The target was a DUF2635 domain-containing protein from Pseudomonadota.

Target sequence: MYVKAAPGMKIRDPDLKDLLPDEGRDVPSSDYWHRRLRDGDVVEAEPPAAPVPKAEKAIKPDAPVTPR

Starting minibinder sequence: SLTIEIEVDKEQLKTEESLKKVAEKVKEELAKNGFTDVDIEVVGDQIIGTKARVRDQPKPLDVEVDPEKGIVTVEVYD

The two are predicted to dock like this:
């Protein structure tokens, strides 16, 4: 799930051992992160336009485009 | 904002049991500064705080553990 800190909050990521960046992060659906959501310390957010590798857009590897 | 540095034995930062004792010490130091209802927990090998109350006002809180120096830094924001 993707979350970001509520305004003014500084939220630690216990897995990566850093502060959650301002734009948020995709985090596991753990008890820790659900507590952060419940308490209003973070909110669910839309991820920014991630640097999507071409391979993800090329999920169309069904497009080896050479015809038979 | 308010910053509190708490010196601890580096060995107290190595186990969950000792981290729980350090977390209680953090709460005690915050109480000396007028903070109550401190939301702080031990997660794995970390101490994580999110907020505390002062005079009924919730304030954002961050806890940082420096195991190399044996220092726990608590920062409270307005």
């Amino acid at each position: 799930m993707y979350v970001k800190a509520a305004p003014g909050m500084k939220i630690r990521d216990p897995d990566l051992k850093d502060l959650l960046p301002d734009e948020g992060r995709d985090v596991p659906s753990s008890d820790y992160w659900h507590r952060r959501l419940r308490d209003g310390d973070v909110v669910e957010a839309e991820p920014p336009a991630a640097p999507v590798p071409k391979a993800e857009k090329a999920i169309k590897p069904d497009a080896p485009v050479t015809p038979r | 904002s308010l910053t509190i540095e708490i010196e601890v034995d580096k060995e107290q930062l190595k186990t969950e049991e000792s981290l729980k004792k350090v977390a209680e010490k953090v709460k005690e130091e915050l109480a000396k500064n007028g903070f109550t209802d401190v939301d702080i927990e031990v997660v794995g090998d970390q101490i994580i705080g999110t907020k505390a109350r002062v005079r009924d006002q919730p304030k954002p809180l961050d806890v940082e553990v420096d195991p190399e120096k044996g220092i726990v830094t608590v920062e409270v924001y307005d």

All structures and binding effects described here were predicted by a model, and none was measured in a laboratory.

## Mutant 1: Gln46 and Lys51

Swapping binder glutamine 46 to arginine and lysine 51 to leucine made predicted affinity fall sharply. Both sat on strand 3, where Gln46 had hydrogen-bonded to the backbone of target Pro14 and rested against Pro14 and Lys17, while Lys51 had formed a salt bridge with target Asp41. The mutant could not be placed reliably on the target. Arginine may have been repelled by Lys17, and leucine could not pair with an acid, but the two effects were not separated.

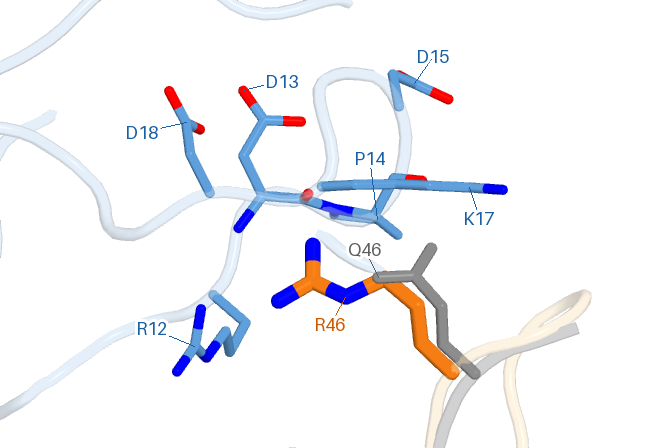
Glutamine 46 to arginine, overlaid on the earlier pose near target Pro14, Asp15 and Lys17, with the old side chain gray, the new one orange and target residues blue. Each close-up shows one of several predicted models, with close polar atoms joined by dashes; only those that persist from model to model count as bonds in the text.

## Mutant 2: Thr3

Changing threonine 3 to valine left predicted affinity about level. This swap on the binder's first strand replaced a hydroxyl with a methyl group, and neither residue made lasting contact with the target. The starting sequence remained the working design.

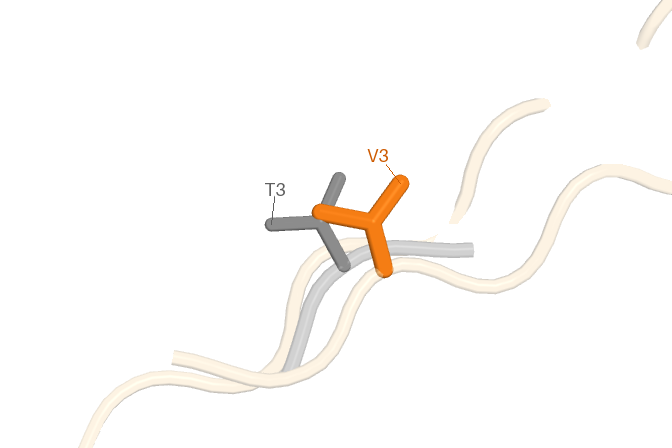
Threonine 3 to valine, with no target residue near enough to draw.

## Mutant 3: Leu19

With binder leucine 19 changed to lysine, predicted affinity rose greatly. Neither side chain engaged the target from this site on helix 2. Elsewhere, binder Asp39 gained a salt bridge with target Arg36, and binder Glu64 stopped packing against target Arg12. The benefit was presumably indirect, although the contacts did not show how the swap produced it. This mutant became the working design.

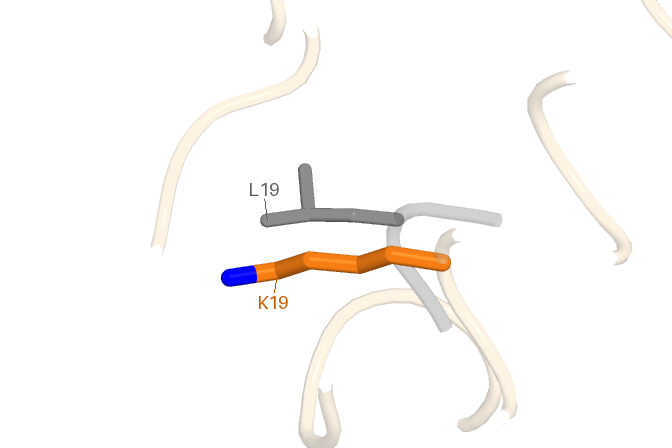
Leucine 19 to lysine, with no target residue within drawing range.

## Mutant 4: Lys59 and Lys69

The pair lysine 59 to phenylalanine and lysine 69 to threonine was computed to be strongly unfavorable. These binder positions, on strand 4 and in a loop, had no stable target contact before or after. Yet the salt bridges from binder Asp39 to target Arg36 and from binder Lys51 to target Asp39 disappeared, as did the packing of binder Thr50 against target Asp41. Either swap may have shifted how the sheet met the target.

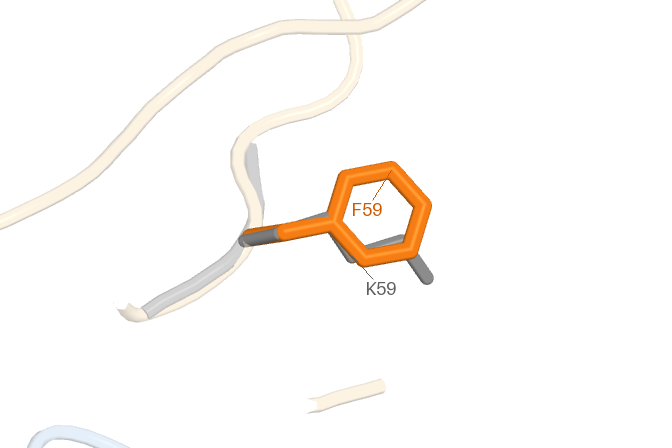
Lysine 59 to phenylalanine, with no target residue close enough to show.

## Mutant 5: Gly44 and Glu75

Predicted affinity fell steeply on changing glycine 44 to lysine and glutamate 75 to arginine. Neither original binder residue, in a loop and on strand 5 respectively, had touched the target consistently, and the mutant gave no trustworthy complex. The contacts did not explain the loss or assign it to one swap.

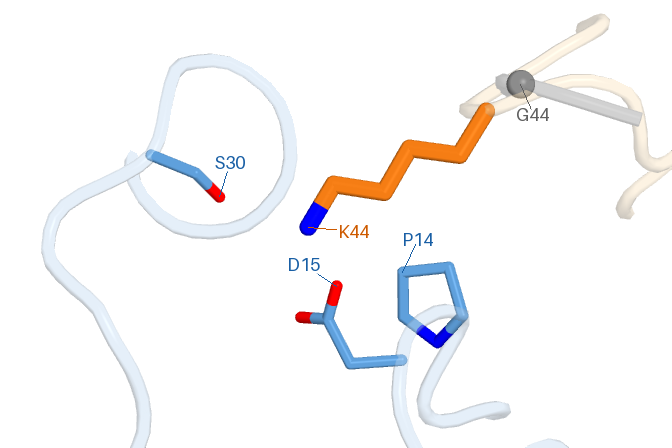
Glycine 44 to lysine, overlaid on the earlier pose beside target Pro14, Asp15 and Ser30.

## Mutant 6: Lys25

The swap of lysine 25 to arginine was computed to be roughly neutral. It preserved a positive charge on binder helix 2, where neither side chain held on to the target, and it was not carried forward.

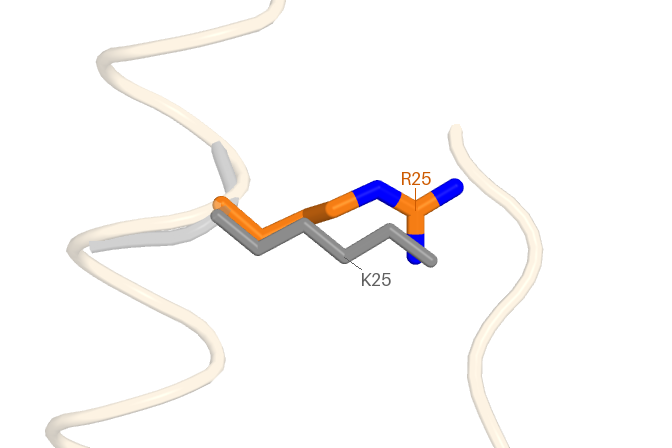
Lysine 25 to arginine, with the old binder overlaid on the new pose and no target residue in range.

## Mutant 7: Asn33

Changing asparagine 33 to glutamine, also on binder helix 2, was computed to be highly unfavorable. Asn33 had no regular partner on the target, yet lengthening its side chain by one methylene left the model unable to dock the binder with confidence. The contacts offered no reason.

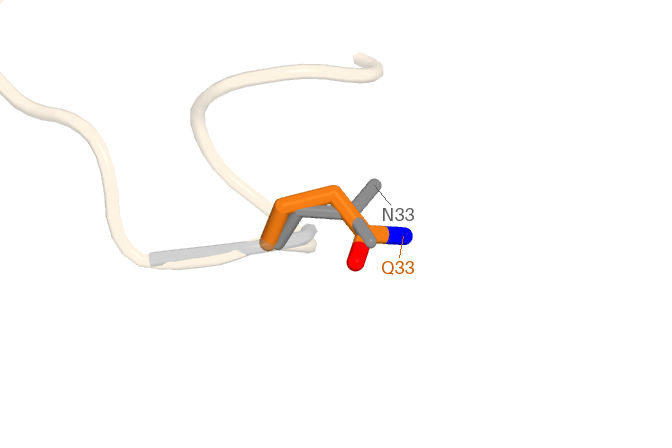
Asparagine 33 to glutamine, overlaid on the earlier pose with no target residue nearby.

## Mutant 8: Thr50 and Lys51

Together, threonine 50 to aspartate and lysine 51 to tyrosine brought a large fall in predicted affinity. In the working design, both binder residues had leaned on target Asp41. Lys51 had also touched target Met9 and formed salt bridges with target Asp39 and Asp41, despite lying near the like charge of Arg36. No dependable complex emerged. Adding an acid and removing a base beside two target carboxylates plausibly turned attraction into repulsion, though each swap's share was unknown.

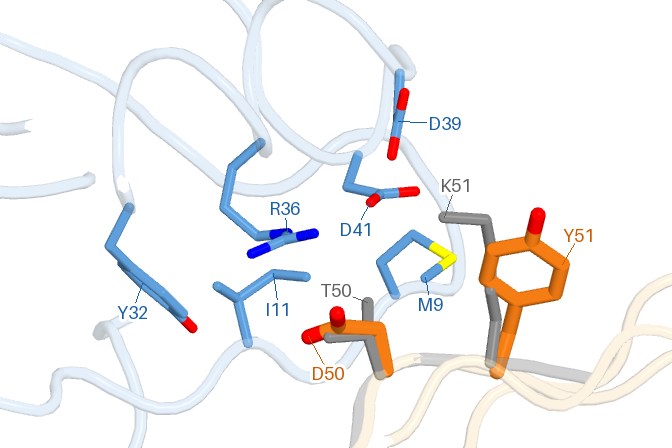
Threonine 50 to aspartate and lysine 51 to tyrosine, overlaid on the earlier pose near target Met9, Arg36, Asp39 and Asp41.

## Mutant 9: Asp62 and Tyr77

Predicted affinity fell with aspartate 62 to glutamate and tyrosine 77 to glutamate. On binder strand 4, Asp62 had formed a salt bridge with target Arg12, whereas the longer Glu62 only grazed target Lys10, Arg12 and Leu19. On strand 5, Glu77 exchanged the tyrosine's packing against target Lys10 for a salt bridge. Binder Lys51 also lost its bridge to target Asp39, and binder Pro60 its contact with target Met9. The new ion pair apparently did not repay these losses.

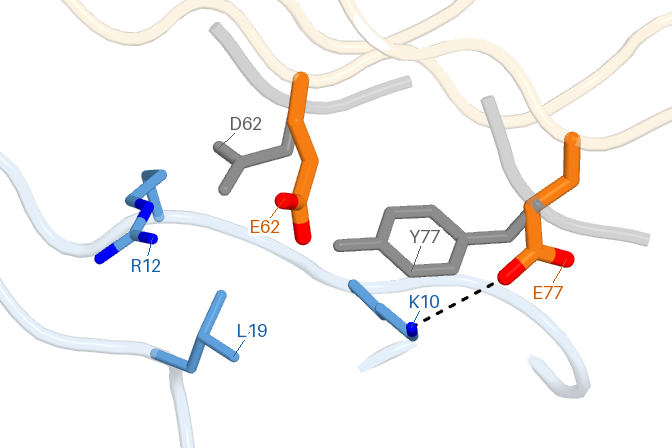
Aspartate 62 to glutamate and tyrosine 77 to glutamate, with target Lys10, Arg12 and Leu19.

## Mutant 10: Lys51

On its own, lysine 51 to serine was computed to be very unfavorable. The binder's lysine had reached target Met9, Asp39 and Asp41, and with serine the binding arrangement became uncertain. A short, neutral side chain probably could replace neither the packing nor the salt bridges. This single swap showed that position 51 mattered in itself.

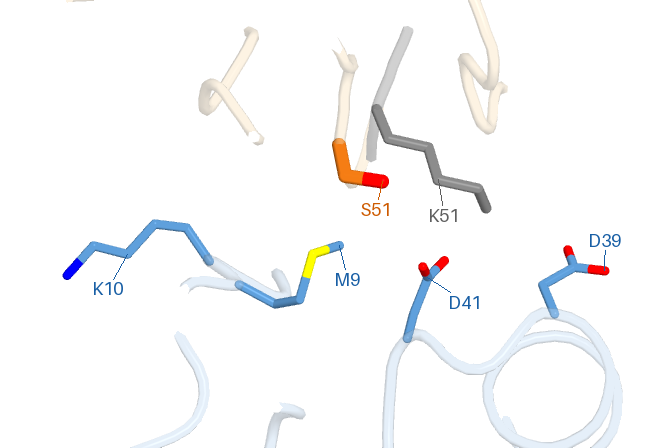
Lysine 51 to serine, with target Met9, Lys10, Asp39 and Asp41.

## Mutant 11: Gly44 and Val65

Predicted affinity rose with glycine 44 to lysine and valine 65 to alanine. Where glycine had made no lasting contact, binder Lys44 lay against target Asp15 and formed a salt bridge with it, while neighboring Asp45 lost its bridge to target Lys17. Position 65, on strand 4, engaged the target in neither form.

The new charge pair was the likelier cause, though this mutant could not isolate it. The contrast with mutant 5 suggested that Arg75 had done the harm there, or that Lys44 needed Ala65. Both swaps joined Lys19 in the working design.

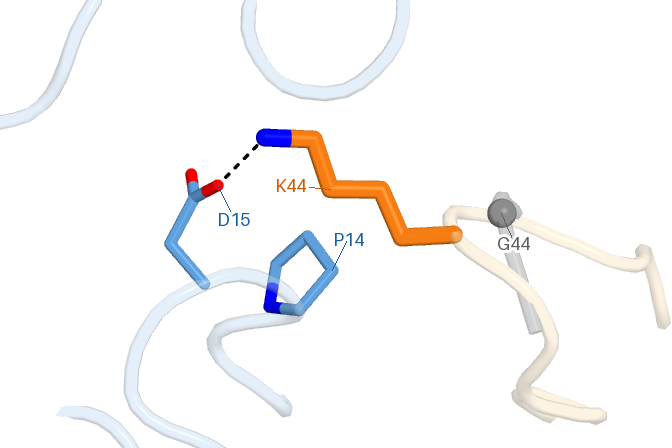
Glycine 44 to lysine, with target Pro14 and Asp15.

## Mutant 12: Arg55 and Leu61

Combining arginine 55 to glycine with leucine 61 to isoleucine left predicted affinity essentially unchanged. Binder loop position 55 had no steady partner either way, and Ile61 on strand 4 merely brushed target Lys10. Binder Lys51 traded its salt bridge with target Asp39 for a hydrogen bond to that residue's backbone and no longer lay close to target Arg36. These changes may have offset each other. Neither swap was kept.

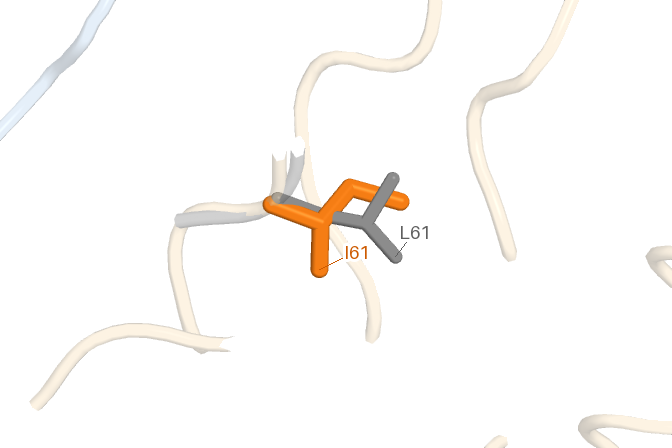
Leucine 61 to isoleucine, with no target residue near enough to draw.

## Mutant 13: Lys51 and Asp62

Lysine 51 to glutamate, paired with aspartate 62 to isoleucine, was computed to be strongly unfavorable. The first swap put a negative charge where the binder had paired with target Asp39 and Asp41, and the second removed a carboxylate that had held target Arg12. The model found no convincing placement, and either change could have been responsible.

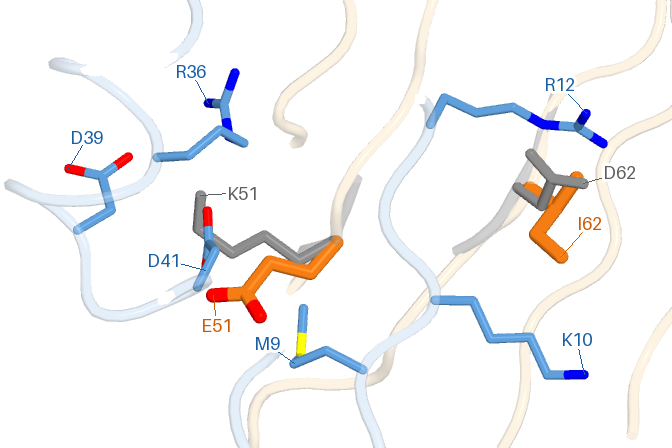
Lysine 51 to glutamate and aspartate 62 to isoleucine, overlaid on the earlier pose near target Arg12, Asp39 and Asp41.

## Mutant 14: Lys44

Returning lysine 44 to glycine made predicted affinity fall far below that of the working design. The packing and salt bridge with target Asp15 vanished, and binder Asp45 regained its bridge to target Lys17, evidently a poor substitute. Because Ala65 stayed in place, this reversal isolated the lysine and showed its value in that background.

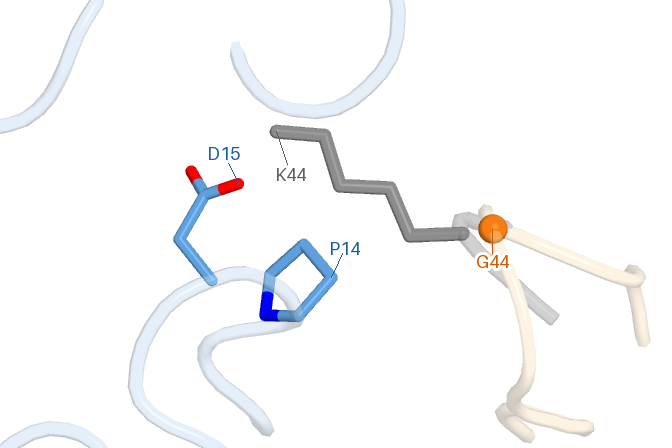
Lysine 44 to glycine, with target Pro14 and Asp15.

## Mutant 15: Asp62

A swap of aspartate 62 to asparagine caused a steep fall in predicted affinity. The binder's salt bridge from this position to target Arg12 dwindled to a glancing contact. Binder Lys51 also ceased to sit near target Arg36, which did not rescue the design. Since the amide was about the size of the acid, the loss pointed to a need for negative charge.

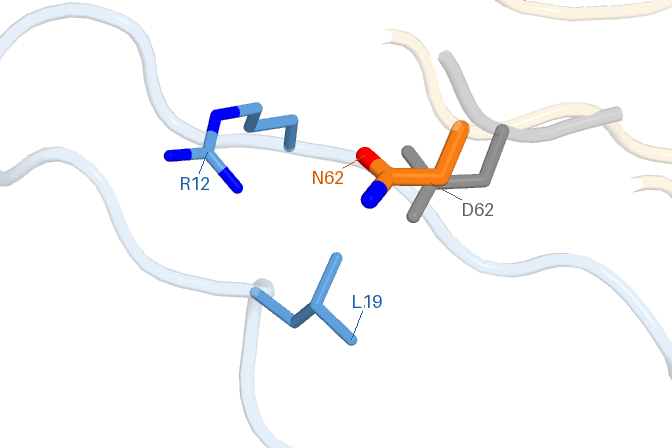
Aspartate 62 to asparagine, with target Arg12 and Leu19.

## Mutant 16: Asp39 and Lys51

Changing binder aspartate 39 to alanine and lysine 51 to tyrosine was computed to be highly unfavorable. On strand 2, binder Asp39 had paired with target Arg36 while lying near target Asp39 and Asp41, the acids that Lys51 bridged. The mutant had no reliable bound position. Any relief of repulsion between acids was probably outweighed by the lost salt bridges, although the alanine was never tested alone.

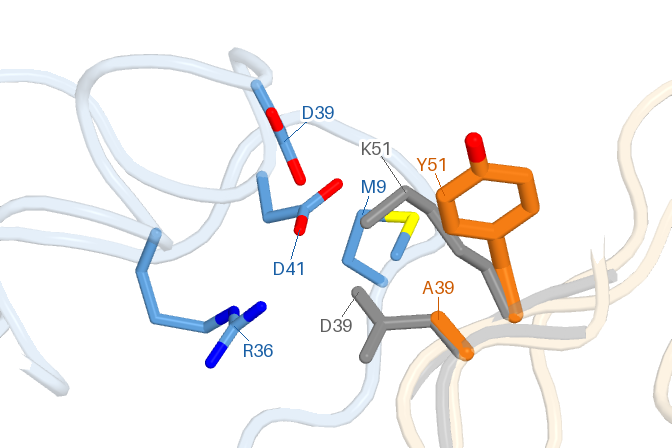
Aspartate 39 to alanine and lysine 51 to tyrosine, overlaid on the earlier pose near target Met9, Arg36, Asp39 and Asp41.

## Mutant 17: Pro60

With proline 60 changed to isoleucine, predicted affinity fell sharply. Pro60, on binder strand 4, had nestled against target Met9, and the mutant could not be positioned with any certainty. Isoleucine was also nonpolar, so the compact ring or its restraint of the backbone may have been what counted.

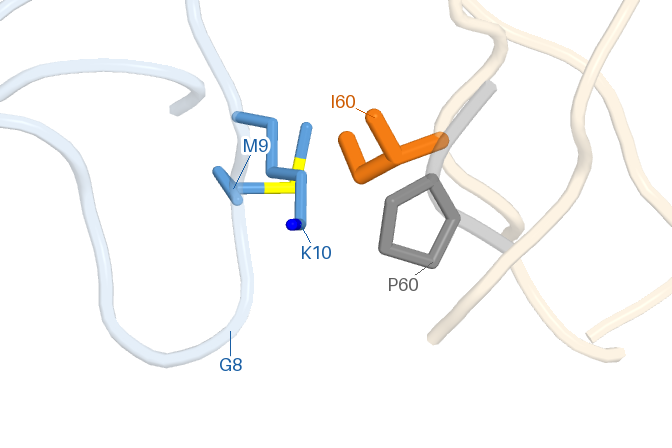
Proline 60 to isoleucine, overlaid on the earlier pose beside target Gly8, Met9 and Lys10.

## Mutant 18: Lys51

The swap of lysine 51 to arginine was computed to be very unfavorable. Binder Arg51 kept the salt bridges to target Asp39 and Asp41, but packed against target Met9 and Asp39 instead of Asp41. These modest shifts did not readily explain so large a loss. Positive charge was evidently not enough, and the broad guanidinium group may have fitted less well than lysine's small amine.

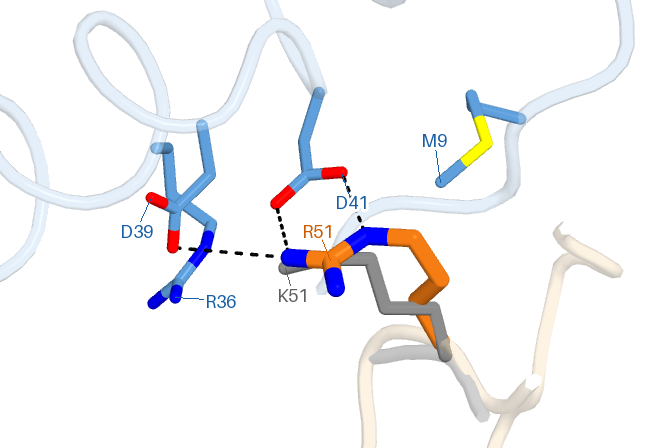
Lysine 51 to arginine, with target Met9, Arg36, Asp39 and Asp41.

## What the predictions favored

The best design was mutant 11, carrying leucine 19 to lysine, glycine 44 to lysine and valine 65 to alanine. Its complex was modelled with confidence, and its predicted affinity stood far above that of the start.

Final sequence: SLTIEIEVDKEQLKTEESKKKVAEKVKEELAKNGFTDVDIEVVKDQIIGTKARVRDQPKPLDVEADPEKGIVTVEVYD

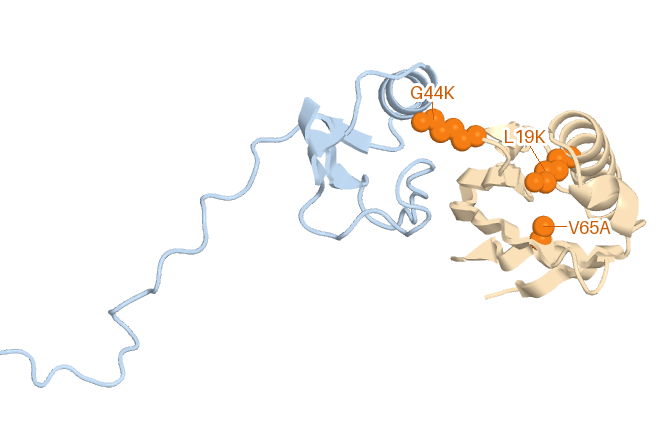
The whole final complex, with the target pale blue, the binder pale orange and side chains that differ from the start as orange spheres.

The predictions favored a binder sheet with charges matched to the target's. Single swaps supported lysine at 51 for target Asp39 and Asp41, lysine at 44 for target Asp15, and aspartate at 62 for target Arg12. Other binder acids completed the pattern: Glu64 paired with target Arg12, Asp39 with target Arg36, and Glu41 with target Arg35 and Arg36. Lysine was also favored at binder position 19, without a direct contact.

For packing, the model preferred proline at 60 against target Met9. Binder Val43 and Ile48 offered nonpolar surface to target Pro14 and Tyr32, Gln46 hydrogen-bonded to the target backbone at Pro14, and Tyr77 lay against target Lys10, though none of these four was varied alone.

The predictions argued against replacing Lys51, even with arginine, neutralizing Asp62, removing Lys44 or putting isoleucine at 60. They also advised caution with conservative swaps outside the contact surface, since glutamine at binder position 33 was computed to be very costly.